# Reading a Nanobody Interface on a BON Domain Protein

## The target and its site

The target was a BON domain-containing protein from a Candidatus Bathyarchaeota archaeon; the sequence used may be only part of the full protein. The binder was a nanobody, a single antibody domain that recognizes its target mainly through three loops, CDR1, CDR2 and CDR3. Every structure and binding outcome described here was computed, not measured.

Target sequence: MPRETEILLDNKMSNMVKQTELKKQEIIDEMVWNSMVDASNIKVKINGGVVTLAGKVGSYREKKEADLSCWKVAGVHDVINDIKVDLSKNTLKPSDDEMEKRITNILLWDINLNSLKIKVSVDGGIVTIEGTVDVFWKLSYVIDRISGVTGILGIVNKLAVTPKKRVSDEIIAEDVMDAIDRSAVIFPGDIDVKVEDNVVTLYGTVANWGAWKRAFDAAANTYGVIEVIDNLKVTGASGG

Starting nanobody: EVQLVESGGGLVQAGGSLRLSCVASGIILKYYSNAWYRQPPGNERDWVATIRSGVTKYADSVKGRFTVSRDNAKNTLYLQMNSLEPEDTATYYCWDSNVQIWGQGTLVTVSS

Computed backbone of the complex, before any changes:
């Protein structure tokens, strides 16, 4: 084996390690920049676009915010959130009944949720949310609304999407395309939309994660949408 | 009660095939990202494959040999493993991003 072959292989391995460490640092920086997260006790590992988070935070809200920060980094396509919520520094720990009451009141007073059949239970700090929502975006919206409640150690989302009112697939397709067309980062010809039974499938190419997110949100936030299938390709530019 | 239960592991000769299943109860898989991971003896868990919104992605070491799929009606995640190699020997786990829990795992042993 010539020396040049060994040097080329060594450089390739060194470059791969540098790319992994750069991506890891980018994720750490994103979390540190997020004022809602104390990242000092969070450990990050990345493998093939999958980020693993471990360690401890002081609230469930912080656990979620750390997770969301990872999704802002180009090339992340899954996050394993093994962060534990450590309430030991919290001098007021509400009971399961108190948490259930607070969560129930949040849902009752939210105009997006108060007409929905949603049941809440809390056991040992684990919140279970059951029932139905009428559109896809409300699956995560419910969690966002309640994740600030003190005492939460985890949330189990058992919600299903069941539309209250039928919306024609043609109307959904028009509304999704209109929302995409209003985006400054997406050219109209780059994305195709197909809608069947209120399920939106996105096809095409986007330049970066920001454009991808705009297209996905355009579909997910459209009234009547119950699921989004993402067949978009990012063309490799990571400048987002 | 939320559970992920893996099955389908076993002993197989190199070059063989296995299909793993992960049945979810208490949650709906199709709204979330689902993945397969594996833990070789004495090592950490490594990512194998992910399915999210119908799009599949694979670790380089299994690309072309493994296929992840999901049957939404059965609320079940699958991993079809072909052309198995001794290096594929591991306990295989499924993962769901909604509840961020692991199943019990199913052991795959590939003999040379």
């Amino acid at each position: 084996m010539p020396r040049e072959t060994e040097i080329l292989l060594d450089n390739k391995m060194s470059n791969m390690v540098k790319q992994t460490e750069l991506k890891k640092q980018e994720i750490i920086d994103e979390m540190v920049w997020n004022s809602m997260v104390d990242a000092s006790n969070i450990k990050v590992k990345i493998n093939g676009g999958v980020v693993t988070l471990a360690g401890k935070v002081g609230s469930y809200r912080e656990k979620k915010e750390a997770d969301l920060s990872c999704w802002k980094v180009a090339g992340v396509h899954d996050v394993i959130n093994d962060i534990k919520v450590d309430l030991s520094k919290n001098t007021l720990k509400p009971s399961d009944d108190e948490m259930e009451k607070r969560i129930t009141n949040i849902l009752l007073w939210d105009i997006n949720l108060n007409s929905l059949k949603i049941k809440v239970s809390v056991d040992g700090g684990i919140v279970t949310i059951e029932g139905t929502v009428d559109v896809f975006w409300k699956l995560s919206y419910v969690i966002d609304r309640i994740s600030g409640v003190t005492g939460i150690l985890g949330i189990v989302n058992k919600l299903a999407v069941t539309p209250k009112k039928r919306v024609s697939d043609e109307i959904i397709a028009e509304d999704v395309m209109d929302a995409i067309d209003r985006s400054a980062v997406i050219f109209p010809g780059d994305i195709d939309v197909k809608v069947e039974d209120n399920v939106v499938t996105l096809y095409g190419t986007v330049a970066n994660w920001g454009a991808w997110k705009r297209a996905f949100d355009a579909a997910a936030n459209t009234y009547g949408v119950i699921e989004v299938i993402d067949n978009l390709k990012v063309t490799g530019a990571s400048g987002g | 009660e939320v559970q992920l239960v893996e099955s389908g592991g076993g002993l197989v000769q190199a070059g063989g095939s296995l299909r793993l299943s992960c049945v979810a109860s208490g949650i709906i898989l199709k709204y979330y990202s689902n993945a397969w991971y594996r833990q070789p003896p004495g090592n950490e868990r490594d990512w194998v494959a992910t399915i999210r919104s119908g799009v599949t992605k694979y670790a380089d070491s299994v690309k072309g040999r493994f296929t992840v799929s999901r049957d939404n009606a059965k609320n079940t995640l699958y991993l079809q493993m072909n052309s198995l190699e001794p290096e594929d020997t591991a306990t295989y786990y499924c993962w769901d991003s909604n509840v961020q829990i692991w199943g019990q795992g199913t052991l795959v042993t590939v003999s040379s």

Residues are numbered sequentially along each chain. The site combined strands, helices and loops. Its greasy patches included target Phe136, Leu139 and Ile80, while acidic Asp78 and Asp230 and basic Lys45 offered charge. In the starting model, binder Tyr31 in CDR1 lay against Phe136 and Leu139, Arg52 in CDR2 sat on Trp71, and Asn98 in CDR3 met Asn157. This was the first template. Each mutant was compared with the template of its moment and replaced it only if it ranked better.

## CDR1 and CDR3 beside Ala160 and Asn157

The first mutant combined Ile28 to Thr in CDR1 with Asn98 to Leu in CDR3. It was predicted to impair binding severely, and the template stayed. Ile28 had rested on target Ala160, while Asn98 had hydrogen-bonded to the backbone of target Asn157; the model found no reliable placement for the mutant. Leucine's side chain cannot hydrogen-bond, which may have contributed, but the two mutations were not separated.

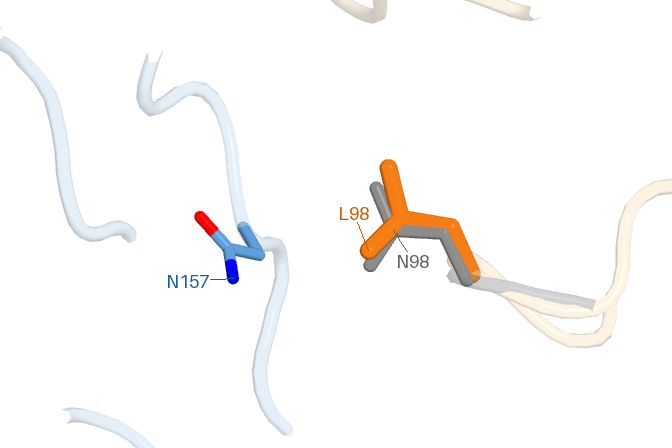
Asn98 to Leu near target Asn157, laid onto the earlier design's pose, with the old side chain gray, the new one orange and the target blue. Dashes in these pictures mark polar contacts in a single prediction; the description keeps to bonds found in a majority of the models.

The next mutant carried one mutation, Tyr31 to Phe in CDR1. Computed binding went down sharply, so the template was kept. Tyr31 had packed on target Phe136, Leu139, Ala160 and Val161 and hydrogen-bonded to the Val161 backbone. Phenylalanine keeps the ring but lacks the hydroxyl, so the lost polar contact probably mattered, though it may not explain so large a drop.

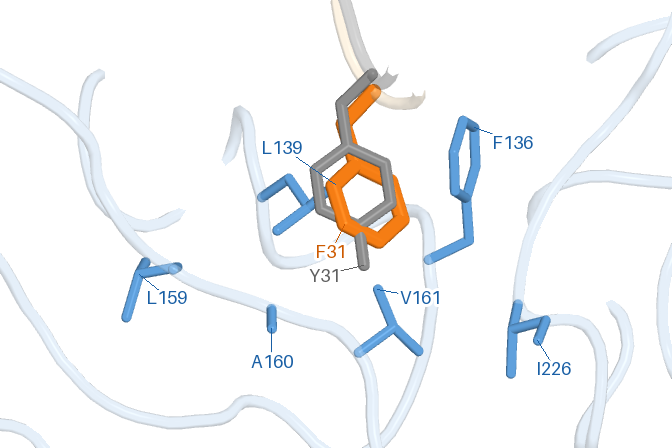
Tyr31 to Phe beside target Phe136, Leu139, Ala160 and Val161.

Four mutations came together next: Lys30 to Gly, Tyr31 to Gly, Ser33 to Arg and Lys57 to Ile. The predicted effect was strongly negative, and the template remained. Lys30 had only grazed target Glu227, Ser33 had hydrogen-bonded to Asp78, and Lys57 in CDR2 had lain against His77. Glycine at position 31 removed the whole aromatic side chain, a likely loss beside Phe136 and Leu139, but the shares of the four cannot be told apart.

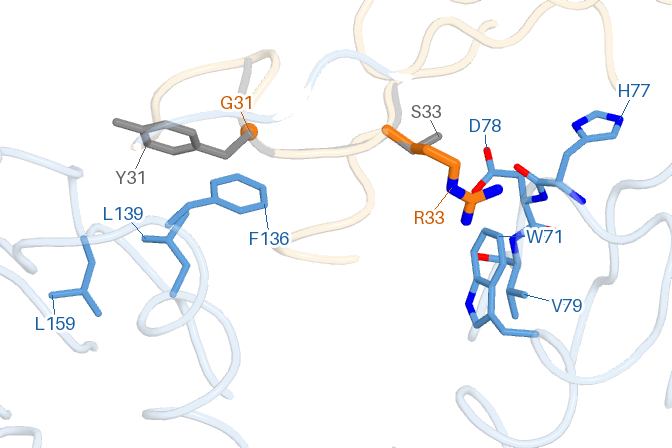
Tyr31 to Gly and Ser33 to Arg near target Phe136, Leu139 and Asp78, laid onto the earlier design's pose.

Gly26 to Trp in CDR1 was then paired with Trp95 to Leu in CDR3. This mutant was a far poorer predicted binder, leaving the template unchanged. Gly26 had made slight contact with target Lys158, and Trp95 had packed on Ile80. Leucine is still greasy but smaller than tryptophan, so it may have covered Ile80 less well; the bulky new residue at position 26 could equally have been to blame.

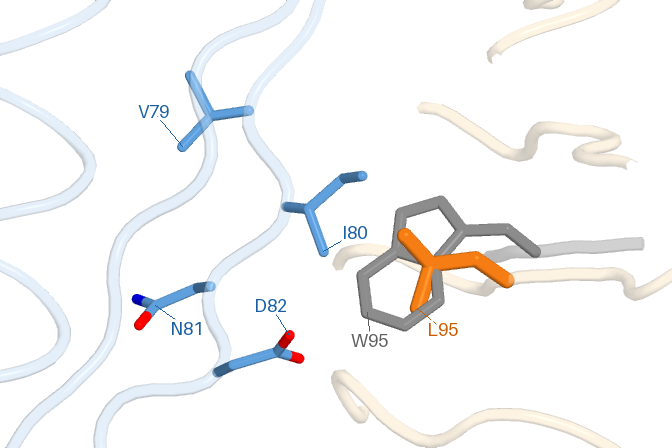
Trp95 to Leu near target Ile80, Asn81 and Asp82.

## CDR1 and CDR2 beside Trp71 and Asp230

Tyr31 to Val was joined by Ser53 to Arg in CDR2. The calculation strongly disfavored the pair, and the template held. Ser53 had packed on target Asp230 and shared a backbone-to-backbone hydrogen bond with it. Valine has neither the ring nor the hydroxyl of Tyr31, a plausible source of loss, though the arginine's effect was not isolated.

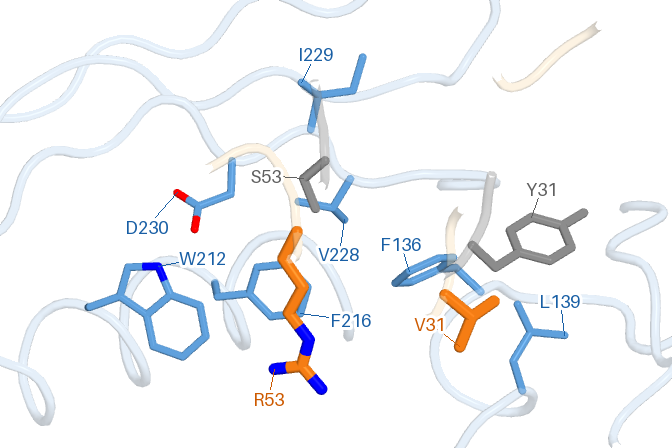
Tyr31 to Val and Ser53 to Arg near target Phe136, Leu139 and Asp230.

Next came Gly26 to Phe with Arg52 to Lys. Computed binding again fell by a large margin, and the template was not replaced. Arg52 had packed on the ring of target Trp71. Lysine keeps the positive charge but lacks arginine's broad, flat end group, so it may have suited that ring less well. The bulk added at position 26 remains an equally possible cause.

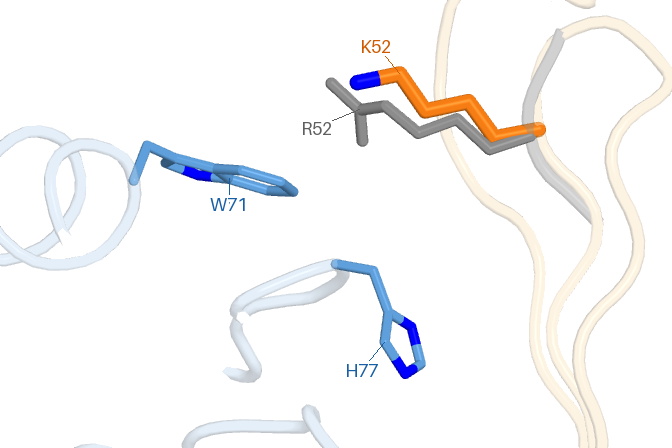
Arg52 to Lys near target Trp71 and His77, laid onto the earlier design's pose.

Another mutant changed Tyr31 to Ser, Tyr32 to Leu, Arg52 to Ser and Gly54 to Arg. It was predicted to impair binding severely, so the template carried on. Tyr32 had hydrogen-bonded to target Asn157, whereas Gly54 had no steady contact. Three large contact residues gave way to smaller ones, which probably stripped away much of the surface around Phe136 and Trp71, although no single mutation can be blamed.

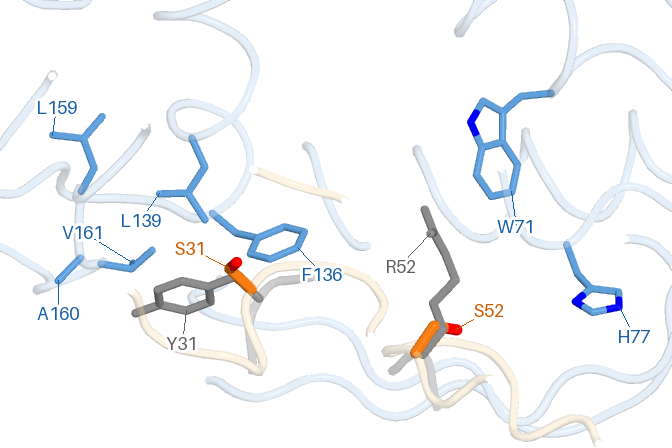
Tyr31 to Ser and Arg52 to Ser near target Phe136, Leu139 and Trp71, laid onto the earlier design's pose.

Ser53 to Arg returned, this time with Val55 to Ile. The pair was a much poorer predicted binder, and the template stood. Val55 had only brushed target Asp230, the residue Ser53 packed on. Opposite charges might have been expected to help arginine here; its size may have outweighed that, but the contacts do not settle the matter.

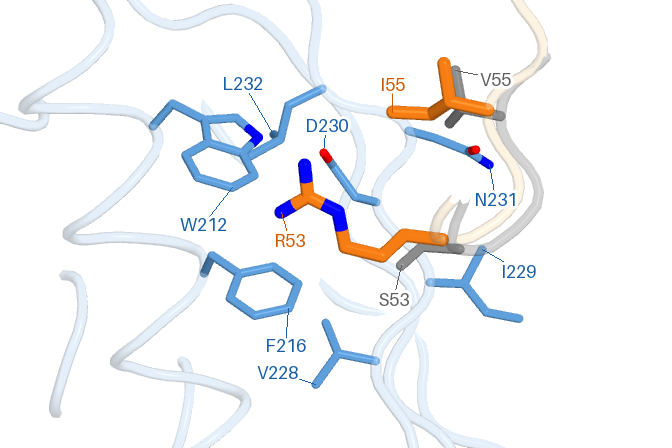
Ser53 to Arg and Val55 to Ile near target Asp230, laid onto the earlier design's pose.

## Around Glu227, Asp78 and Lys63

The following mutant combined Lys30 to Arg, Thr50 to Leu, Ala59 to Leu and Val99 to Ala. It was predicted to improve binding clearly and became the new template. Arg30 formed a salt bridge with target Glu227, which Lys30 had only grazed. Leu50 packed on target Val50 and Asp78, where Thr50 had made slight contact with Asp78. Leu59 gained a faint touch on Asn47, while Ala99 kept less contact with Val156 than Val99 had. The new charge pairing and greasy contact probably helped, but the gain belongs to the group.

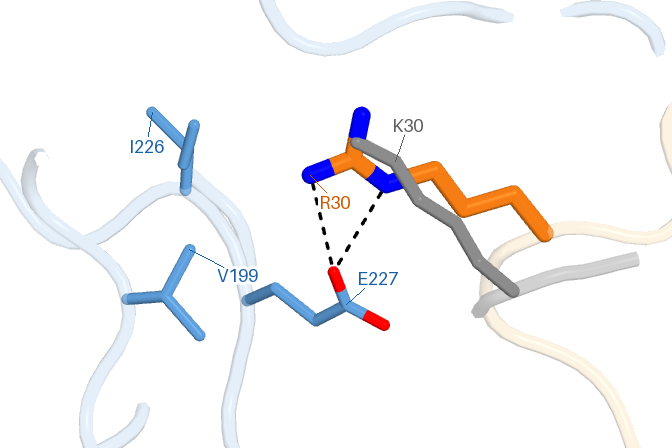
Lys30 to Arg near target Glu227, Val199 and Ile226.

In CDR3, Gln100 to Ser was tested alone. Computed binding went up clearly, and the serine was carried forward. Gln100 had hydrogen-bonded to target Lys63; Ser100 kept that bond and added one to the backbone of Asn81. The smaller polar side chain seems to have suited this spot better.

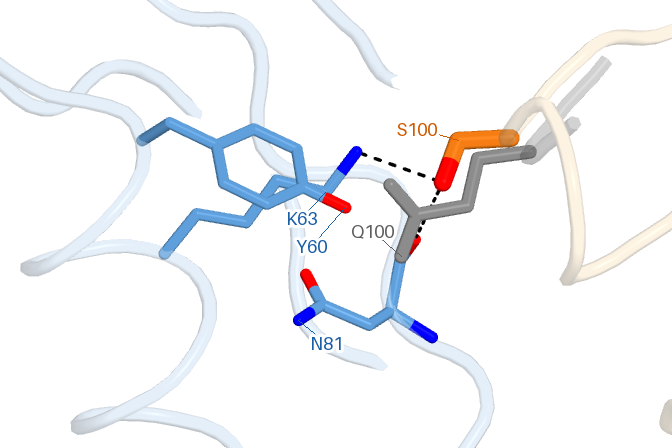
Gln100 to Ser near target Lys63 and Asn81.

Arg52 to His was also a single mutation. The calculation disfavored it heavily, and the template did not change. In this template Arg52 packed on target Asp78 and formed a salt bridge with it. Histidine is smaller and often uncharged near neutral pH, so it was probably a weaker partner for the acid.

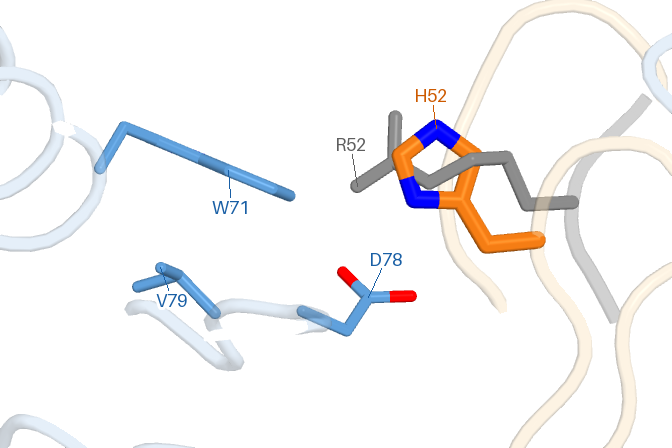
Arg52 to His near target Asp78 and Trp71.

Arg30 to Phe, Leu50 to Lys, Asn98 to Gln and Ser100 to His were then introduced together. The predicted effect was strongly negative, and none was kept. They replaced the salt bridge to target Glu227, the packing of Leu50 on Asp78 and Ile80, and the polar contacts of Asn98 and Ser100. Phenylalanine cannot offer Glu227 a positive charge, one likely cost among several that cannot be ranked.

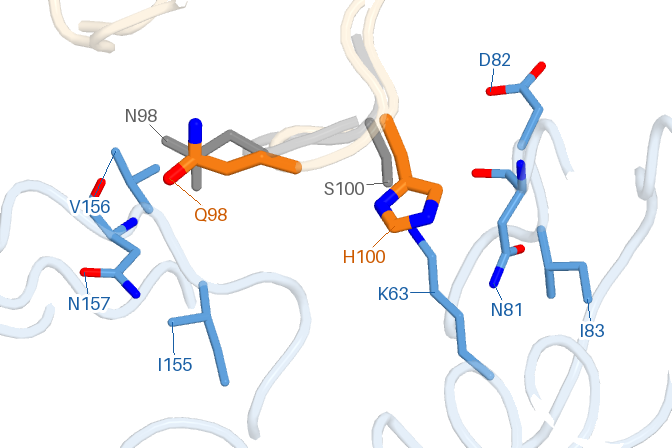
Asn98 to Gln and Ser100 to His near target Asn157, Lys63 and Asn81, laid onto the earlier design's pose.

## From Asn157 to His77

Tyr32 to Pro changed CDR1 alone. It was a far poorer predicted binder, so Tyr32 stayed in the template. That tyrosine had both hydrogen-bonded to and packed on target Asn157. Proline has neither an aromatic ring nor a hydroxyl, so both contacts were probably lost.

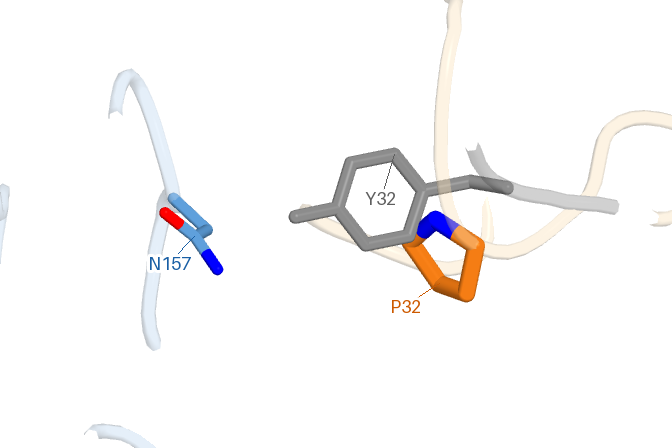
Tyr32 to Pro near target Asn157.

A further mutant joined Arg30 to Ile, Tyr31 to Lys, Tyr32 to Phe and Ser100 to Pro. Computed binding dropped steeply, and the template was retained. Tyr31 now packed on target Phe136, Leu139 and Glu227, while Arg30 held its salt bridge to Glu227. Replacing an aromatic ring with a charged chain beside Phe136 and Leu139 was probably unfavorable, but the other three mutations may have contributed.

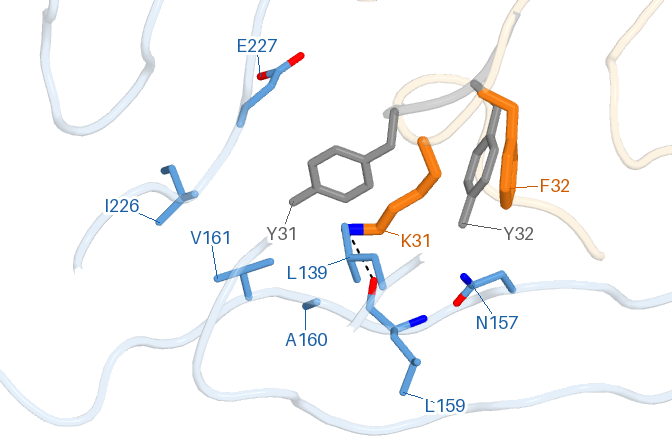
Tyr31 to Lys and Tyr32 to Phe near target Leu139, Asn157 and Glu227.

Lys57 to Arg and Leu59 to Ser followed in and just beyond the CDR2 loop. The pair was a clearly better predicted binder and became the template. Lys57 had packed on target His77 and paired with Asp78. Arg57 kept both contacts, reached Val50 and hydrogen-bonded to the His77 backbone. Position 59 touched Asn47 only faintly before and after. Arginine's larger polar end group may explain the added contacts, though the pair was not split.

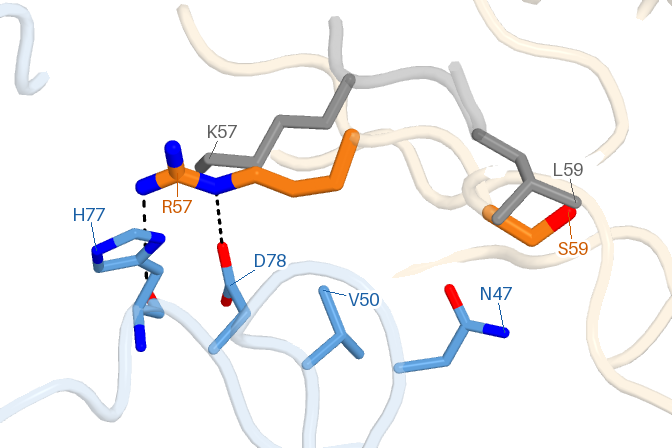
Lys57 to Arg and Leu59 to Ser near target His77, Asp78, Val50 and Asn47.

Arg30 to Lys, Leu50 to Thr, Arg57 to Lys and Ala99 to Val restored the starting residues at four positions. Together they were predicted to impair binding severely, so the template kept its own residues. Lys30 still paired with target Glu227, Thr50 hydrogen-bonded to Asp78 but no longer packed on Ile80, and Val99 packed on Val156. Lys57 kept only its packing on His77. The reduced contact at positions 50 and 57 may have hurt, but the contacts only partly explain so large a fall.

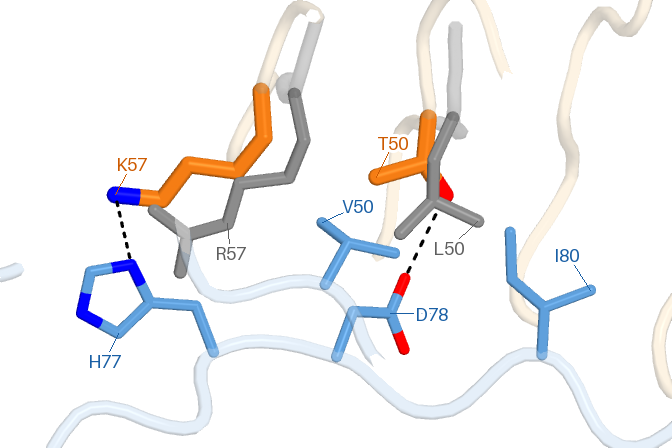
Leu50 to Thr and Arg57 to Lys near target Asp78, Ile80, His77 and Val50.

## The final design

The best design was therefore the template holding Arg30, Leu50, Arg57, Ser59, Ala99 and Ser100. It was predicted to bind far better than the starting nanobody.

Final nanobody: EVQLVESGGGLVQAGGSLRLSCVASGIILRYYSNAWYRQPPGNERDWVALIRSGVTRYSDSVKGRFTVSRDNAKNTLYLQMNSLEPEDTATYYCWDSNASIWGQGTLVTVSS

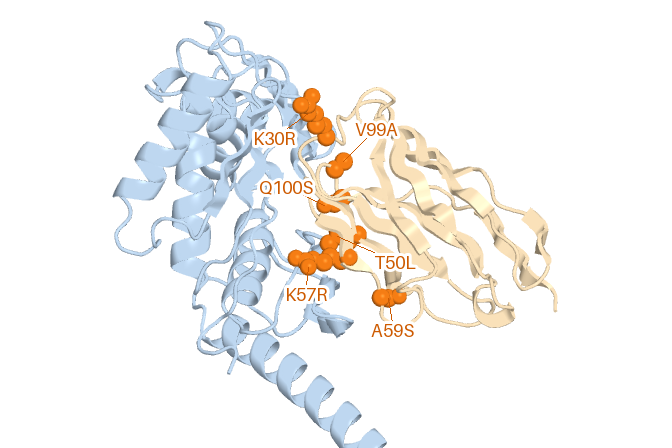
The whole final complex, with the target pale blue, the binder pale orange and the side chains that differ from the start shown as orange spheres.

## What this target wants from a binder

The predictions favor aromatic residues with a hydroxyl at binder positions 31 and 32. Tyr31 covered target Phe136 and Leu139, and even phenylalanine alone was strongly disfavored there. Its hydrogen bond to Val161 was absent from the final model, however, so the hydroxyl's exact role is uncertain. Tyr32 served target Asn157, and proline alone was a poor substitute.

Arginine is favored at position 52, facing target Asp78 and Asp230; histidine alone failed in the calculation, and lysine and serine failed in company. Arginine at positions 30 and 57 also appeared in improved designs, opposite Glu227 and Asp78, but always with other mutations. The same doubt applies to leucine at position 50, which packed on Asp78 and Ile80.

In CDR3, a small polar serine at position 100 has the clearest support, since it improved the prediction alone. Asn98 and Trp95 are best kept, facing Asn157 and the stretch from Ile80 to Asp82, although their replacements were tested only in combination. The predictions also advise caution with bulky aromatics at position 26 and arginine at position 53, again without isolating either. Whether any of these designs truly binds remains unknown.